A binder at this site on phosphopantetheine adenylyltransferase faces a mixed surface, where leucine, alanine and methionine side chains lie among charged and polar groups. The chemical problem is to cover the nonpolar parts without leaving a charge cut off from both water and a partner.

Target sequence: MSERVGLYPGSFDPVTYGHIDLIRRSLSLVDRLVVAILPNAGKEALLTADERESLLRTVITAELGTDARRVEIRSASNLAVAVAQDAGAQLLIRGLRAGSDFEAELRMAHANRLLAPDIETAFLMTAPEHASTSSRLVREVARYGGPLERLVPPAVVPILTAAAARTRATKE

Starting design, a helical minibinder of 77 residues: MTPEILALFVSTLLSRLKKRGVSKSQIRETLESLEEMAASGLFGDQDVLSEVKALAAVFRTALEIVLANPEWPDRPQ

Predicted starting complex, target first:
């Protein structure tokens, strides 16, 4: 009986409770999940690649308990579908907020099917309690020194606070 | 992705697409769909935008190569 493997891609700049919820729920669809950290080269990037990977490992261990053993974390500089092929994944799992970004997600799924017809894109609807929380919102709150504790796991708060302070110092 | 890594990835990809009979029009339509989305400016998630742009770059490079190849099929099989 073959193992079902899924790939969950994102920049995780930073990881949020919304991401953790989707990782947990993905484990009801697959035997093993590969969480793929993809590049974040935009001007809004806050955490380094090493910070993002380290936090993701810490948070997954803390939040998933023994289920953390079913999660592999991988950093990659390729397309999500290429990382999925390399990992032997059958499913590319993505989160979907109510109506937001659906059109883009659909077009990406069509492109990915053309590239890799053996990999199915599956969407998990973002839970209502996480629908307004994104990594972009979290980064903006951090940059303005706002409260983070309800948005991200405890381990993320000091790292994100330090990263935001680092960014302010270099710009002044 | 560096231009060199992109070219290598696209070259391998194109071999697979040709074997499957993927046409110039399918590549063009996919690229146009991704570029239209990237240009819309209507994104709630930076990860989505980044991935759309990455896919578009791959399809743009692929299209340039296949348009220069008269043996590549113009229409779906």
């Amino acid at each position: 009986m073959s193992e079902r493997v899924g790939l969950y891609p994102g920049s995780f700049d930073p990881v949020t409770y919304g991401h953790i919820d989707l990782i947990r729920r993905s484990l009801s669809l697959v035997d093993r999940l590969v969480v793929a950290i993809l590049p974040n080269a935009g001007k809004e990037a806050l955490l380094t690649a090493d910070e993002r990977e380290s936090l993701l490992r810490t948070v997954i261990t803390a939040e998933l308990g023994t289920d953390a053993r079913r999660v592999e974390i991988r950093s990659a500089s390729n397309l999500a579908v290429a990382v999925a092929q390399d990992a032997g994944a059958q499913l590319l799992i993505r989160g979907l907020r109510a109506g937001s970004d659906f059109e883009a997600e659909l077009r990406m799924a069509h492109a990915n099917r053309l590239l890799a017809p053996d990999i199915e894109t599956a969407f998990l609807m973002t839970a209502p309690e996480h629908a307004s929380t994104s990594s972009r919102l979290v980064r903006e709150v951090a940059r303005y020194g706002g409260p983070l504790e309800r948005l991200v796991p405890p381990a993320v708060v000091p790292i994100l606070t330090a990263a935001a302070a680092r960014t302010r110092a270099t710009k002044e | 992705m560096t231009p060199e890594i992109l070219a290598l990835f696209v070259s391998t990809l194109l071999s697979r697409l040709k074997k499957r009979g993927v046409s110039k029009s399918q590549i063009r339509e996919t690229l146009e769909s991704l570029e239209e989305m990237a240009a819309s400016g209507l994104f709630g998630d930076q990860d989505v935008l980044s991935e759309v742009k990455a896919l578009a770059a791959v399809f743009r490079t692929a299209l340039e190569i296949v348009l220069a190849n008269p043996e590549w099929p113009d229409r779906p099989q």

All structures and binding effects here are computed, not measured. Each mutant is made from the best design so far, called the template, and compared with it.

## Arg20 to Met

Binding-wise, the Arg20 to Met mutant is predicted to be severely impaired. In the binder's first helix, Arg20 hydrogen-bonds to the backbone of target Leu114 and rests against target Pro117. Methionine cannot donate that bond and only grazes Leu114, which probably explains much of the loss.

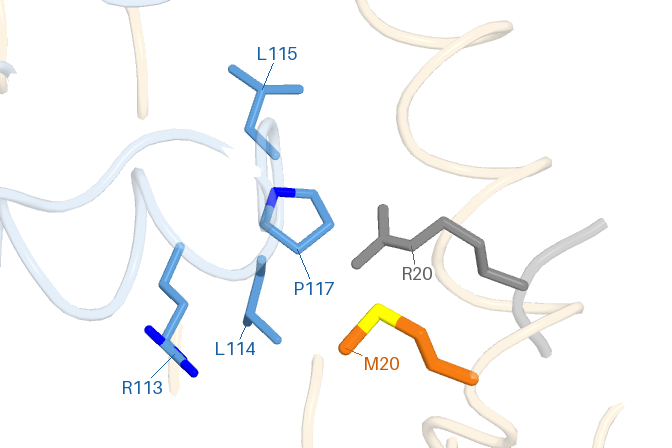
Arg20 to Met, with the old side chain gray, the new one orange, and target Arg113, Leu114, Leu115 and Pro117 blue. These views use one predicted model apiece and draw its polar contacts as dashes; some don't hold up in repeat predictions, and the text doesn't count them.

## Val58 to Leu

Versus the template, the Val58 to Leu mutant is predicted to be the weaker binder. Valine, in the third helix, touches target Leu79, while leucine reaches target Leu115 as well. The contacts do not explain the decline, but they show that touching more need not help.

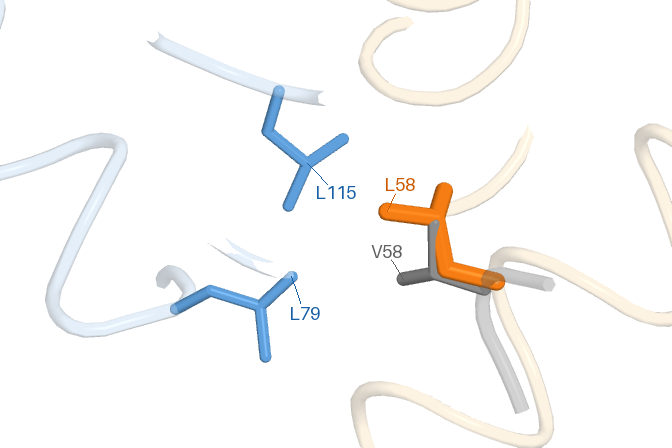
Val58 to Leu, beside target Leu79 and Leu115.

## Arg20 to Ile and Gln46 to Ala

By the model's reckoning, combining Arg20 to Ile with Gln46 to Ala gives a much weaker binder. Neither new side chain keeps a steady contact. Gln46, in the third helix, only skims the target, so the loss of arginine's hydrogen bond is the likelier cause, though this pair cannot separate the effects.

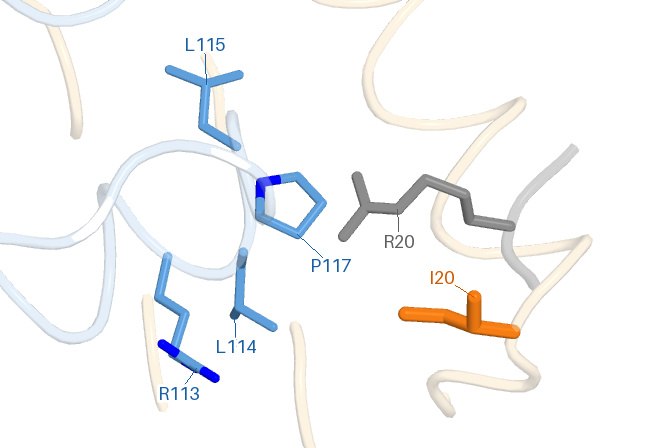
Arg20 to Ile, near target Arg113, Leu114, Leu115 and Pro117.

## Leu34 to Lys

Predicted affinity for the Leu34 to Lys mutant drops sharply. Leucine, in the second helix, sits against target Ala111, and with lysine no reliable bound arrangement emerges. Burying a charge at this nonpolar spot is plausibly too costly.

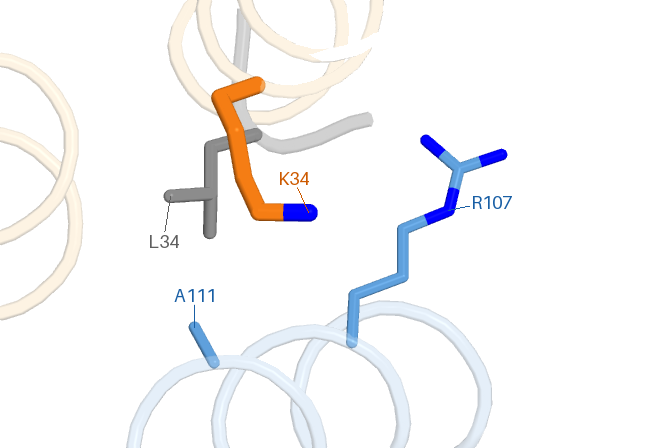
Leu34 to Lys, with target Arg107 and Ala111.

## Gln26 to Lys

Predicted binding is essentially unchanged for Gln26 to Lys. This second-helix glutamine brushes target Leu114, and lysine lies more fully against it, to no evident benefit. The starting design remains the template.

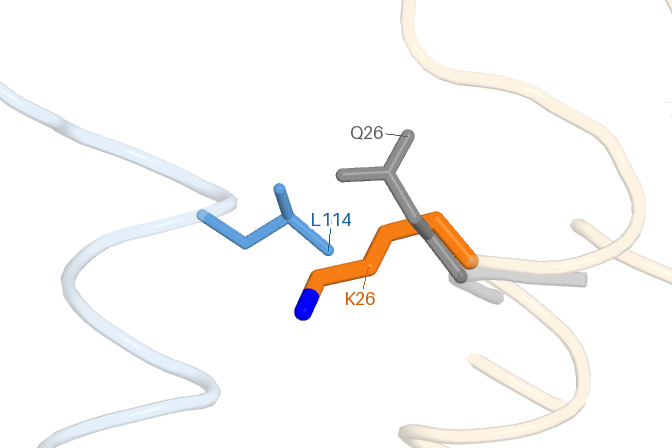
Gln26 to Lys, beside target Leu114.

## Leu42 to Lys

Versus the template, the Leu42 to Lys mutant is expected to be the stronger binder. This loop position has only a glancing contact, with target Asp101 before and target Ser100 after, so contacts do not explain the gain. Lysine may simply suit a watery edge better. The template now carries Lys42.

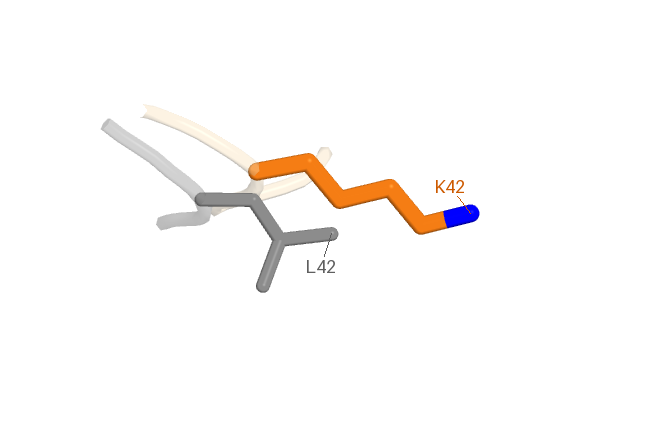
Leu42 to Lys, with no target residue near enough to draw.

## Phe9 to Arg

By the model's reckoning, the Phe9 to Arg mutant binds about as well as the template. The first-helix ring lies on target Leu79 and Ala82, whereas arginine leans on target Asn78 and hydrogen-bonds to it. The trade appears even, and the template keeps Phe9.

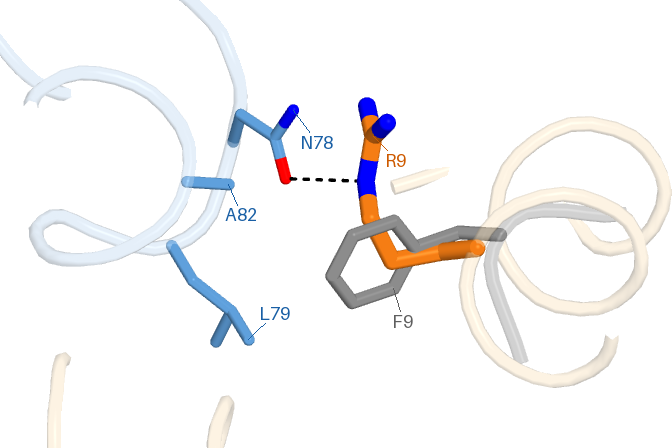
Phe9 to Arg, with target Asn78, Leu79 and Ala82.

## Arg16 to Met

Predicted affinity for the Arg16 to Met mutant goes up. Arginine, in the first helix, hardly reaches target Gln85, but methionine settles against target Val81 and Leu115, a patch that likely prefers a flexible, uncharged chain. The binder also shifts: its Thr12 gains a hydrogen bond to target Asn78, while its Phe9 leaves target Ala82 and its Leu34 leaves target Ala111. Met16 joins the template.

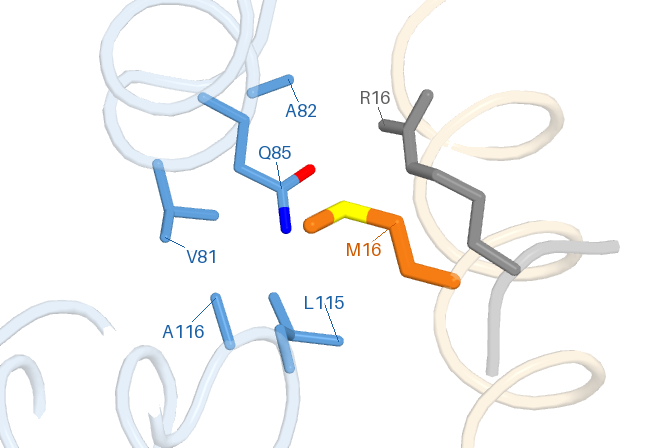
Arg16 to Met, with the old binder laid onto the new pose near target Val81, Gln85 and Leu115.

## Ser33 to Asp

In binding terms, the Ser33 to Asp mutant is computed to be badly impaired. Ser33, in the second helix, hydrogen-bonds through its backbone to target Arg107. Aspartate might seem a natural partner for arginine, yet the mutant cannot be placed with confidence. Perhaps the space is too tight for a carboxylate.

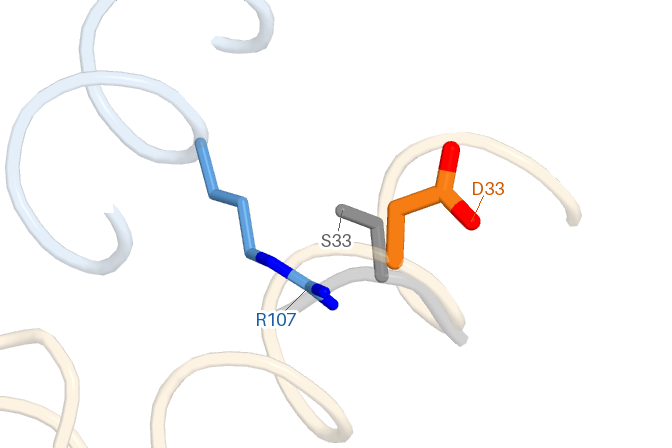
Ser33 to Asp, laid onto the earlier pose beside target Arg107.

## Leu34 to Pro

Against the template, the Leu34 to Pro mutant is predicted to be far weaker. Leu34 now rests on target Arg107 and Met108, and proline leaves no convincing complex. Lacking a backbone amide hydrogen, it probably disturbs the helix as well as removing leucine's bulk.

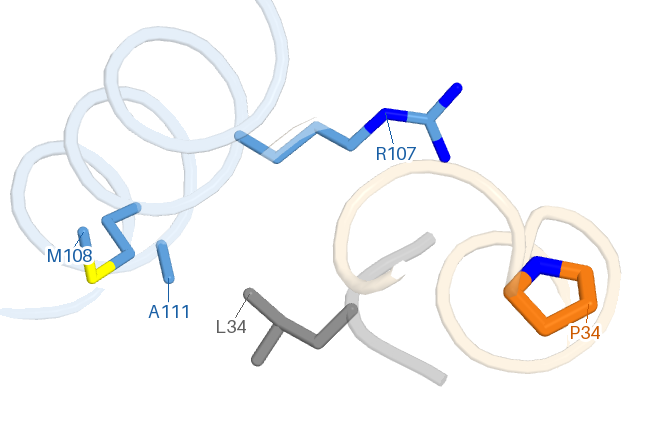
Leu34 to Pro, laid onto the earlier pose with target Arg107, Met108 and Ala111.

## Met37 to Lys

The model rates the Met37 to Lys mutant a much weaker binder than the template. Methionine, in the second helix, lies across target Glu103, Ala104 and Arg107, while lysine yields no dependable pose. The two are similar in length, so the likely trouble is a partly buried positive charge near Arg107.

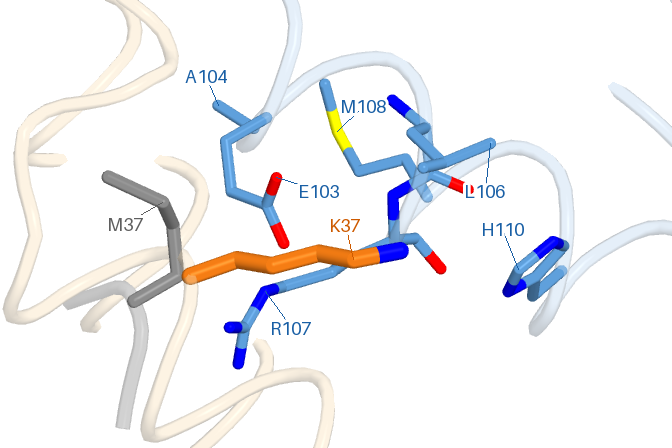
Met37 to Lys, laid onto the earlier pose near target Glu103, Ala104 and Arg107.

## Asp47 to Glu

Predicted affinity for the Asp47 to Glu mutant goes down. In the template, this third-helix aspartate forms a salt bridge with target Arg139. The longer glutamate instead hydrogen-bonds to the backbone and side chain of target Ser11, apparently a poor exchange. Keeping a charge does not guarantee keeping its partner.

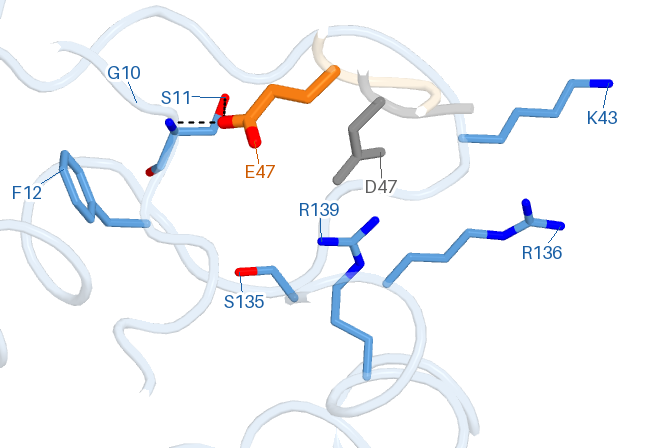
Asp47 to Glu, with target residues including Ser11, Arg136 and Arg139.

## Leu34 to Val and Phe43 to Ile

Binding-wise, the mutant with Leu34 to Val and Phe43 to Ile is predicted to be greatly impaired. In the template, Leu34 meets target Arg107 and Met108, and loop residue Phe43 grazes target Ser100. The mutant has no trustworthy placement. Valine, shorter and less suited to helices, is a reasonable suspect, but neither replacement is tested alone.

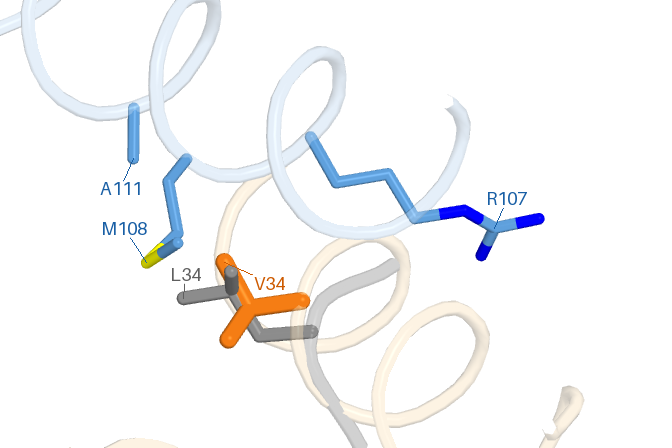
Leu34 to Val, laid onto the earlier pose with target Arg107, Met108 and Ala111.

## Phe9 to Arg and Phe43 to Val

Versus the template, the mutant with Phe9 to Arg and Phe43 to Val is predicted to be the stronger binder. Arg9 retains the ring's current contacts with target Asn78 and Leu79 and adds a hydrogen bond to the backbone of target Ser77. Val43 trades a faint touch on target Ser100 for packing against target Ala104. Binder Ile5 and Leu8 also gain contacts.

Arg9 alone is neutral on an earlier template, so the gain could reflect Val43, the pairing, or Arg9 in its new setting. Both replacements enter the template.

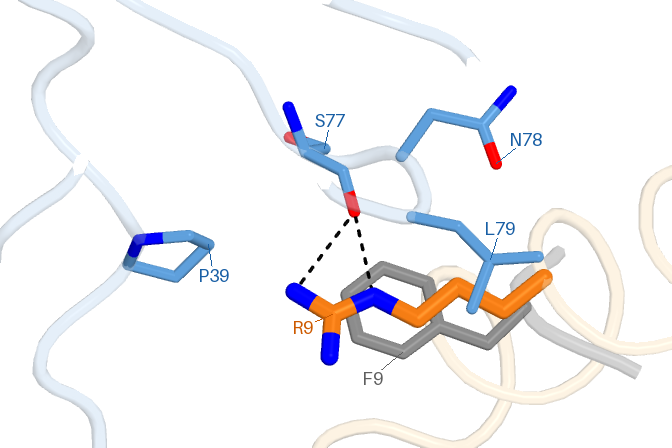
Phe9 to Arg, with target Pro39, Ser77, Asn78 and Leu79.

## Phe59 to Ile

By the model's reckoning, the Phe59 to Ile mutant is about as good a binder as the template. The third-helix ring covers target Ala111 and Leu115, whereas isoleucine scarcely reaches Ala111. Those contacts seem dispensable, but with nothing gained, Phe59 stays.

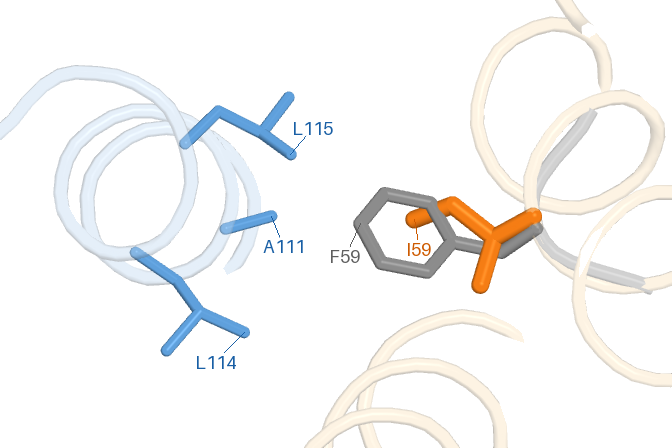
Phe59 to Ile, near target Ala111, Leu114 and Leu115.

## Arg9 to Lys

Predicted affinity for the Arg9 to Lys mutant stays about the same. Lysine still lies along target Asn78 and Leu79 but loses the bond to target Ser77, and binder Ile5 leaves target Pro39. That hydrogen bond therefore seems to add little. Arg9 stays.

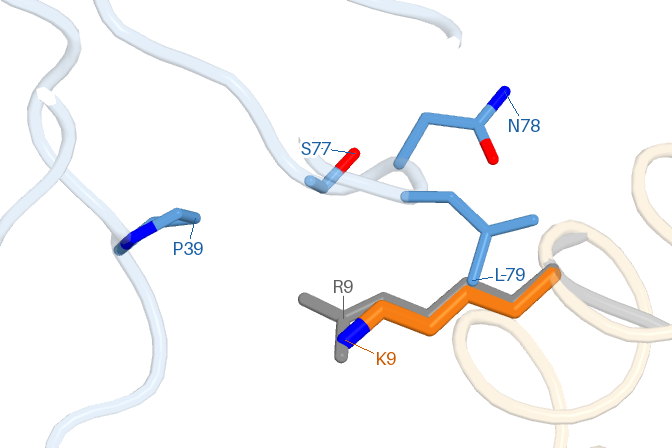
Arg9 to Lys, with target Pro39, Ser77, Asn78 and Leu79.

## What the predictions favor

The best design carries Phe9 to Arg, Arg16 to Met, Leu42 to Lys and Phe43 to Val. It is predicted to bind far better than the start, and its interface is modelled with confidence.

Final sequence: MTPEILALRVSTLLSMLKKRGVSKSQIRETLESLEEMAASGKVGDQDVLSEVKALAAVFRTALEIVLANPEWPDRPQ

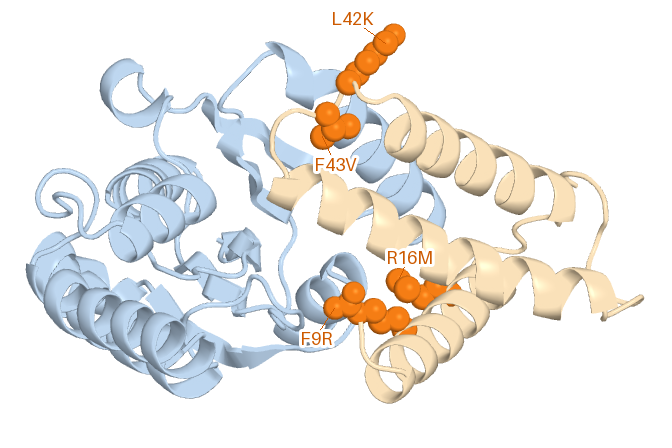
The final complex, with the target pale blue, the binder pale orange and the changed side chains as orange spheres.

The predictions favor nonpolar side chains against the target's helices: binder Met16 on target Val81 and Leu115, and binder Leu34 and Met37 around target Ala104, Arg107 and Met108. Among the binder's polar residues, they favor Arg20 bonding to the backbone of target Leu114, a small serine at position 33, and aspartate over glutamate at 47. In the binder's loop they prefer Lys42, and Val43 as tested alongside Arg9. Binder positions 9, 26 and 59 tolerate the alternatives tried.

The replacements to avoid are those that remove Arg20, put a charge at 33, 34 or 37, insert proline at 34, or enlarge Val58 to leucine.